Q: The target is an ABM domain-containing protein from Rhodobacterales.

Target sequence: MTKTVVEVVTFKLNPGVSDADYVAASQKTESFIGAMRGFIDRRLSKGEDGTWMDYVVWADMTAAQDASAQFEQAECAADLMQMIDPKTLMMRHEHQMWTMSPASAMG

Starting minibinder: SIAEALIAKLSPETKAKVEAIVKELHEIQKDRLKAHPNMAFYFKILLKGVVRKQLPKEVVKKSWKGIEALINKLANELLKKLFQ

The two are predicted to dock like this:
Amino acid sequence: MTKTVVEVVTFKLNPGVSDADYVAASQKTESFIGAMRGFIDRRLSKGEDGTWMDYVVWADMTAAQDASAQFEQAECAADLMQMIDPKTLMMRHEHQMWTMSPASAMG
Amino acid sequence: SIAEALIAKLSPETKAKVEAIVKELHEIQKDRLKAHPNMAFYFKILLKGVVRKQLPKEVVKKSWKGIEALINKLANELLKKLFQ
Repeated sequence: MTKTVVEVVTFKLNPGVSDADYVAASQKTESFIGAMRGFIDRRLSKGEDGTWMDYVVWADMTAAQDASAQFEQAECAADLMQMIDPKTLMMRHEHQMWTMSPASAMG
Repeated sequence: SIAEALIAKLSPETKAKVEAIVKELHEIQKDRLKAHPNMAFYFKILLKGVVRKQLPKEVVKKSWKGIEALINKLANELLKKLFQ
């Protein structure tokens, strides 16, 4: 059993913000988030109803919480959040209970 | 404190606008914040984004440190009450 924690962020964008602009702004956070202790994986997706999901995997709850505190202080985070409709943002931390990937079939 | 000194330099109009934004967003988000306390970090980032967007550009450029200090103060007060 792992202590792996998932950070699930869902939101809609402000009117006038293009998908490409949001993806570009997210990519500007890559090196900042990727250097954080306990970072494992990140995926960004957009649903058919216009709801986006930023899905981040952390090694444990402490890593996830420390990352949130660092993100709060970051200028690139503020730039990203200006694009989000603040009435729609939701975030939670969840314990990862199970996962599957092509690599797990080999070992 | 340094935060209090910076806040004191803000115009009454700026303080009132920041207070209104913080209060309004808190009302919208309070059930989510109560259910997921770690969201508090995102709440503050959202507030900073909204305030920066809604205030005049020159006010933001001149006074951002004071505005940020006020946002943090007000948000922390509301979060403390929420988790009593």

A: All structures and binding outcomes here are computed predictions, not measurements.

Q: What does changing the binder's Met39 to Arg do?

A: It is predicted to impair binding severely. Met39, in helix 3, lies against the target's Leu89, Met90 and Met91, whereas the mutant cannot be placed reliably. That nonpolar patch probably accommodates a charge poorly. The starting sequence remains the working design.

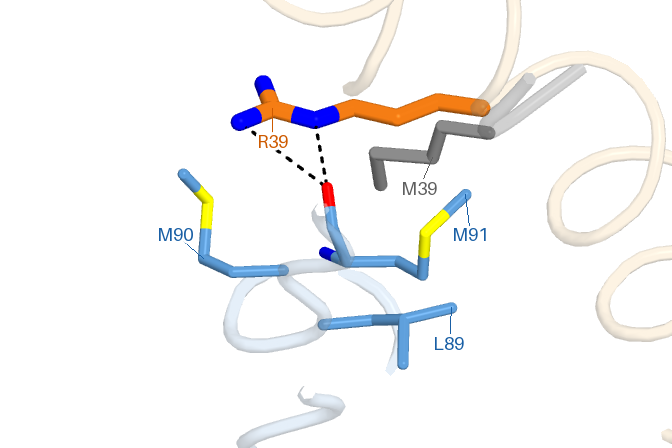
Met39 to Arg, with the old side chain gray, the new one orange, and target Leu89, Met90 and Met91 blue. Throughout, dashed lines are the polar contacts of just the one model drawn; a bond that most other predictions lack is treated as absent in the text.

Q: And Val50 to Gln, further along that helix?

A: The prediction is essentially unchanged, so valine stays. Valine rests on target Pro86, which glutamine only grazes, while binder Lys48 gains a hydrogen bond to the backbone of target Glu72.

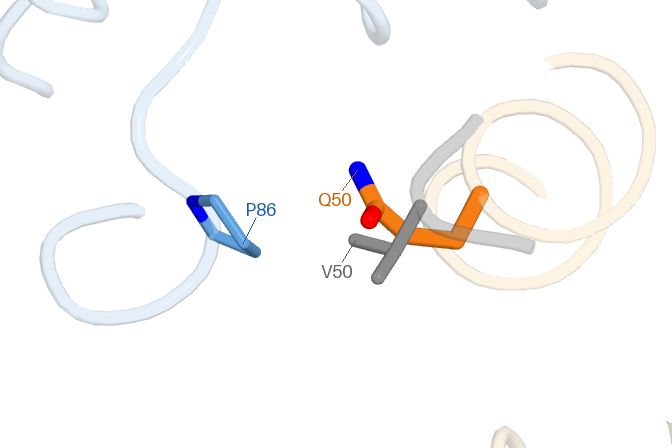
Val50 to Gln beside target Pro86.

Q: What about Tyr42 to Leu?

A: This mutant comes out ahead in the prediction and becomes the working design. Leucine gives up tyrosine's hydrogen bond to target Glu7 and contact with Leu89, but still meets target Val9, Phe71, Met81 and Met91. Binder Phe41 now reaches Phe71 and Met91 too, suggesting that the smaller residue lets helix 3 settle onto this hydrophobic surface.

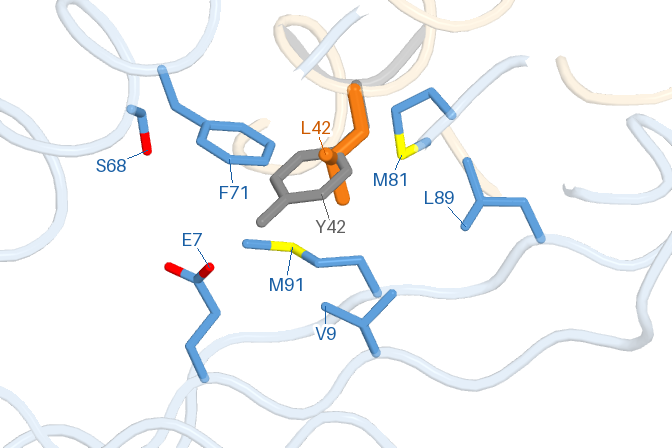
Tyr42 to Leu among target Glu7, Val9, Phe71, Met81 and Met91.

Q: How do Arg32 to Phe and Ile45 to Met fare together?

A: They underperform badly in silico and are dropped. Arg32, in helix 2, hydrogen-bonds to the target backbone at Lys87 and Leu89, while Ile45 nestles against target residues including Phe71 and Met81. The mutant has no dependable bound structure. Phenylalanine cannot make arginine's bonds, but the pair does not show which edit is responsible.

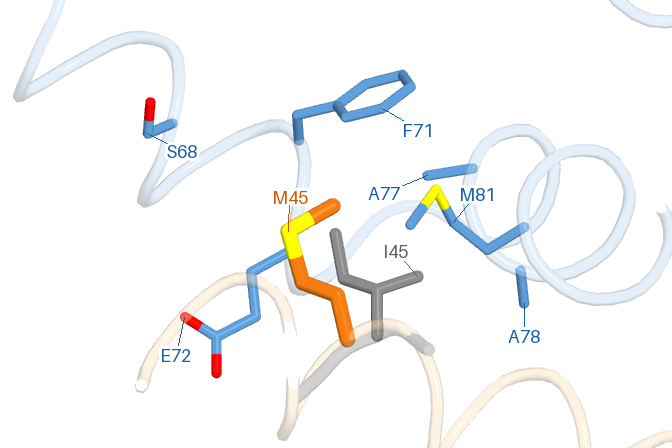
Ile45 to Met near target Phe71, Glu72 and Met81.

Q: What happens with Phe41 to His?

A: It gives a better predicted binder and is kept. Phenylalanine touches the target's Ser68, Phe71, Glu72 and Met91. Histidine sits against Ser68 and Ala69 and hydrogen-bonds to Glu72, which also gains a salt bridge from binder Lys48. A compact polar ring seems to suit this acidic spot.

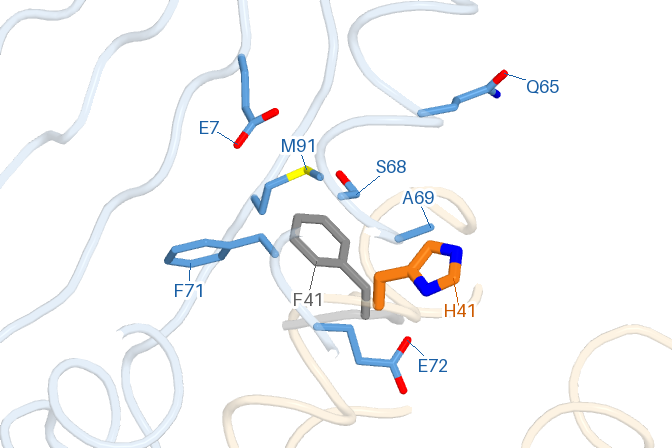
Phe41 to His near target Ser68, Ala69, Phe71 and Glu72.

Q: And Lys53 to Asn?

A: It is predicted to improve binding and joins the working design. Lysine, late in helix 3, hardly reaches target Asn14 and Gln82. Asparagine lies against Gln82 and hydrogen-bonds to its backbone and side chain. The short amide's fit apparently outweighs the loss of binder Lys48's salt bridge.

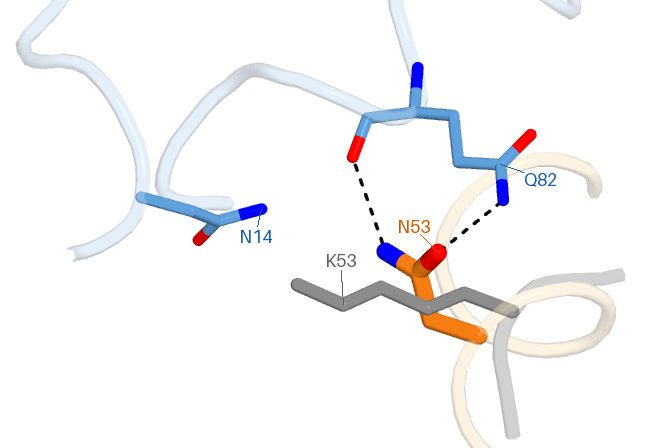
Lys53 to Asn with target Asn14 and Gln82.

Q: Does Glu77 to Lys matter?

A: The mutant comes out about level and is not adopted. Neither side chain at this helix 4 position holds a lasting contact with the target, which probably explains why the charge reversal is tolerated.

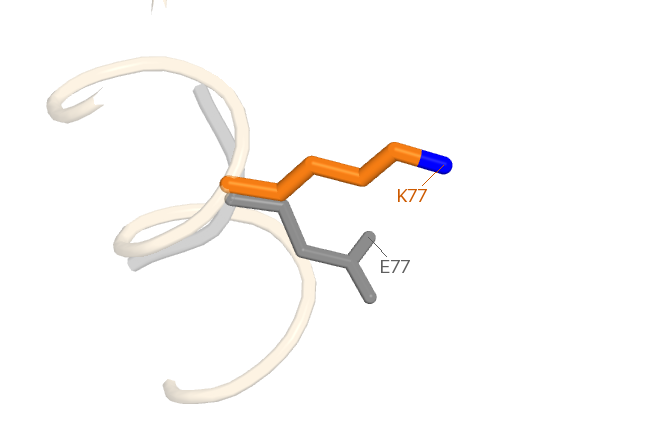
Glu77 to Lys, with no target residue close enough to draw.

Q: What about Lys44 to Asp?

A: It falls far behind in the prediction, so lysine stays. Lys44, in helix 3, forms a salt bridge with target Glu72, and aspartate puts a negative charge there instead, presumably causing repulsion. Binder Lys48 regains its bridge to Glu72, but binder Arg52 and Asn53 lose hydrogen bonds to target Gln82.

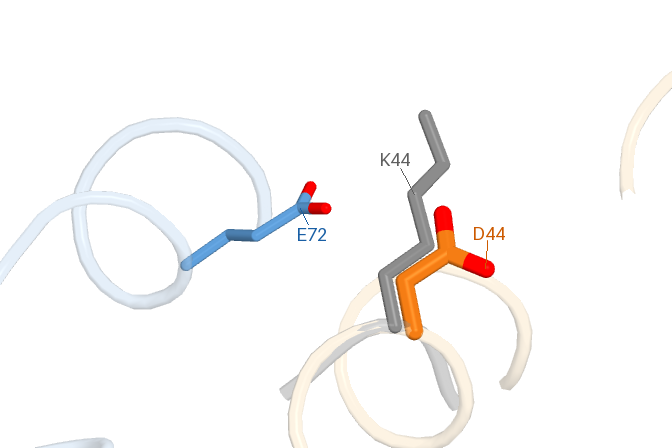
Lys44 to Asp beside target Glu72.

Q: How does Ile28 to Lys do, in helix 2?

A: It is a much poorer predicted binder and is discarded. Both side chains touch target Lys87, but binder His36 loses contact with target Arg92, and binder Arg52 loses its hydrogen bond to target Gln82. A positive charge beside Lys87 might shift the binder, though the contacts do not establish that.

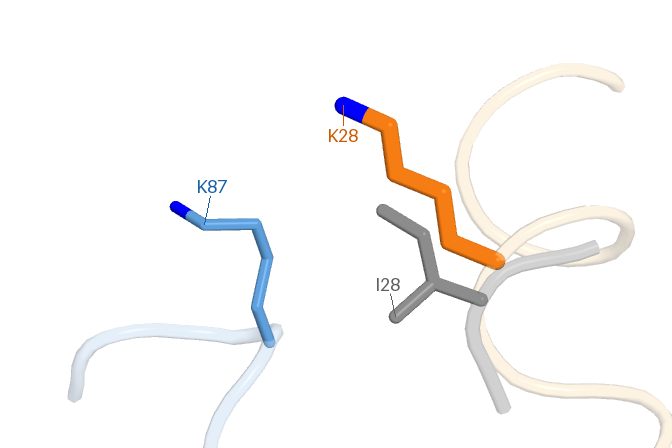
Ile28 to Lys beside target Lys87.

Q: And Arg32 to Val?

A: This mutant underperforms in silico, and arginine is retained. Valine preserves the contact with target Met90 but loses the hydrogen bonds to the backbone of target Lys87 and Leu89. Arginine's reach and hydrogen-bond donors appear to matter here.

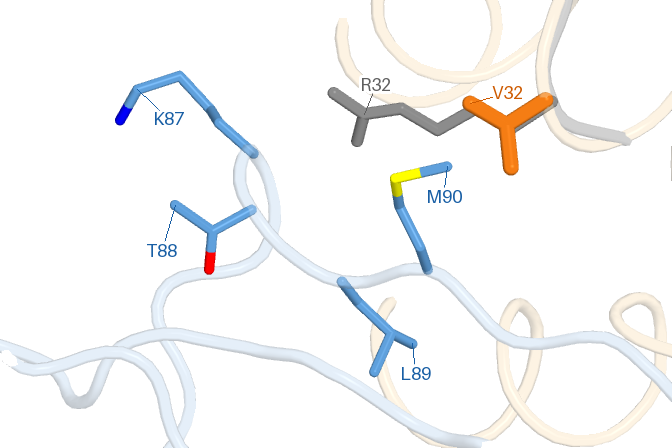
Arg32 to Val near target Lys87, Leu89 and Met90.

Q: What does Leu46 to Phe do?

A: It is predicted to impair binding sharply and is left out. Leucine, in helix 3, touches target Met81, Ile84, Pro86 and Leu89, while phenylalanine keeps only Met81 and Pro86. The binder's Gln29, His36 and Asn38 also lose contacts, as though the bulky ring pries the surfaces apart.

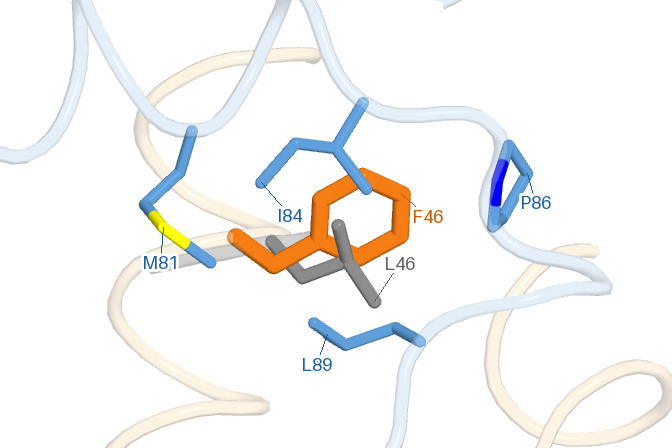
Leu46 to Phe among target Met81, Ile84, Pro86 and Leu89.

Q: What about Lys44 to Trp with Ile45 to Phe?

A: The pair comes out far behind in the prediction, leaving the working design unchanged. Lys44 pairs with target Glu72, and Ile45 fits against target Phe71, Glu72, Ala77 and Met81. No trustworthy placement emerges for the mutant. Lost charge, added bulk or both could be responsible.

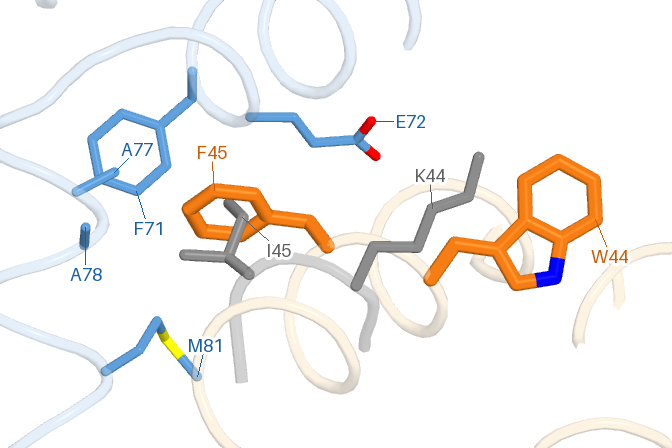
Lys44 to Trp and Ile45 to Phe near target Phe71, Glu72 and Met81.

Q: And Ile45 to Met with Val50 to Glu?

A: Together they outperform the working design in silico, and both are carried forward. Methionine touches the same target residues as isoleucine, and glutamate, like valine, rests on target Pro86. Binder Lys48 regains its salt bridge to target Glu72, while binder Arg52 loses bonds to target Asp79 and Gln82. These exchanges do not clearly explain the gain, and neither edit can be credited alone.

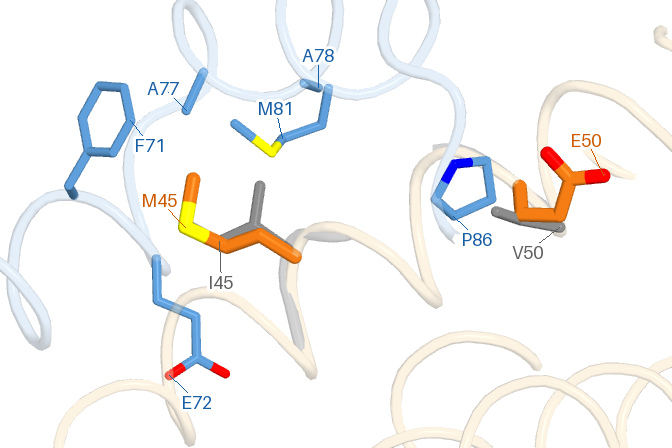
Ile45 to Met and Val50 to Glu with target Phe71, Glu72, Met81 and Pro86.

Q: How does Leu46 to Ala fare?

A: It is a better predicted binder and becomes the working design. Alanine only brushes target Met81, Pro86 and Leu89, where leucine makes fuller contact, yet binder Met39 recovers its contact with target Met90. Given the phenylalanine result, space here seems tight, and a small residue may help its neighbours fit.

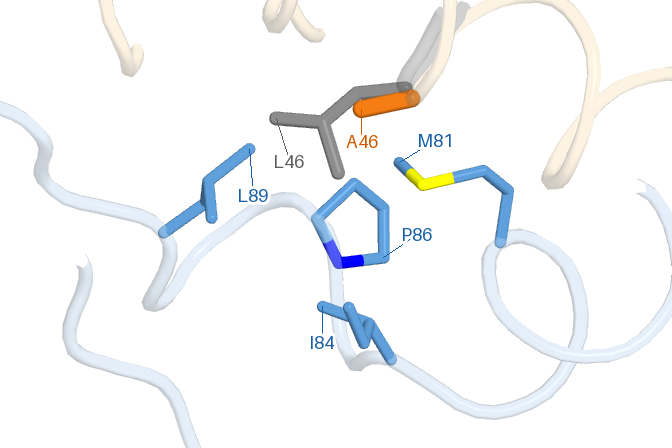
Leu46 to Ala among target Met81, Ile84, Pro86 and Leu89.

Q: What about Asn38 to Tyr with Asn53 to Gln?

A: The mutant underperforms heavily in silico, so both helix 3 asparagines stay. Tyrosine touches target Gln65 and His93 without Asn38's hydrogen bonds to them. Glutamine still bonds to the backbone of target Gln82 but loses the side-chain bond and close packing. Either loss could contribute.

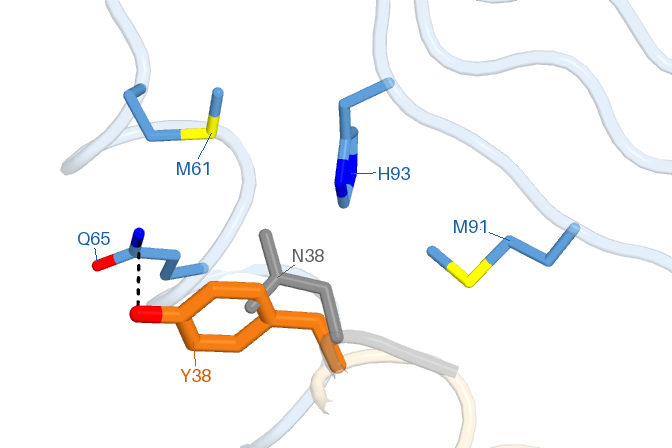
Asn38 to Tyr near target Gln65 and His93.

Q: And His36 to Trp with His41 to Tyr?

A: These edits are predicted to impair binding and are not kept. Tryptophan, in a binder loop, leans on target Arg92 as histidine does. Tyrosine trades the hydrogen bond to target Glu72 for one to Glu7, and binder Met39 and Leu42 lose touch with target Leu89. The larger rings may displace helix 3, but their effects cannot be separated.

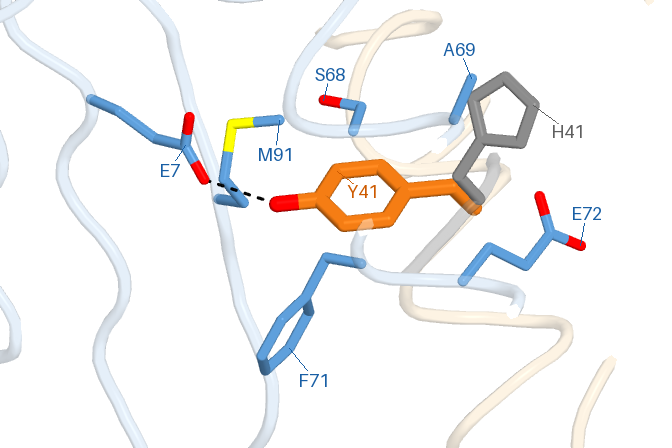
His41 to Tyr near target Glu7, Ser68, Phe71, Glu72 and Met91.

Q: Which design ranks best overall?

A: The one combining Phe41 to His, Tyr42 to Leu, Ile45 to Met, Leu46 to Ala, Val50 to Glu and Lys53 to Asn. It is a far better predicted binder than the start, with a confidently modelled interface.

Its sequence: SIAEALIAKLSPETKAKVEAIVKELHEIQKDRLKAHPNMAHLFKMALKGEVRNQLPKEVVKKSWKGIEALINKLANELLKKLFQ

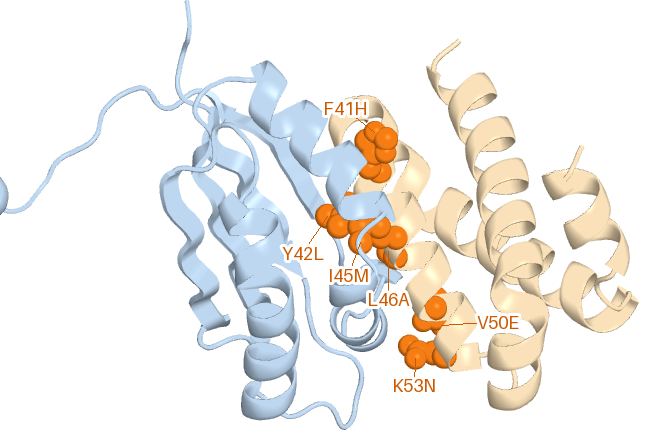
The final complex, with the target pale blue, the binder pale orange and side chains that differ from the start as orange spheres.

Q: What does this target want from a binder?

A: The predictions favor a nonpolar core of moderate bulk on helix 3. Binder Met39, Leu42 and Met45 cover the target's Val9, Phe71, Met81 and Leu89 through Met91, with a small residue preferred at binder position 46.

Around that core, they favor well-matched polar groups. Binder His41, Lys44 and Lys48 engage target Glu72, binder Asn38 bonds to target Gln65 and His93, and binder Asn53 holds target Gln82. From helix 2, Gln29 and Arg32 bond to the target backbone at Pro86, Lys87 and Leu89, with Leu25 and Ile28 supplying nonpolar contact alongside.

On the binder, they disfavor positive charge at 28 or 39, negative charge at 44, a short nonpolar residue at 32 and an aromatic ring at 46. Large aromatics at 32, 36, 38, 44 and 45 also look risky, though that evidence comes only from paired edits.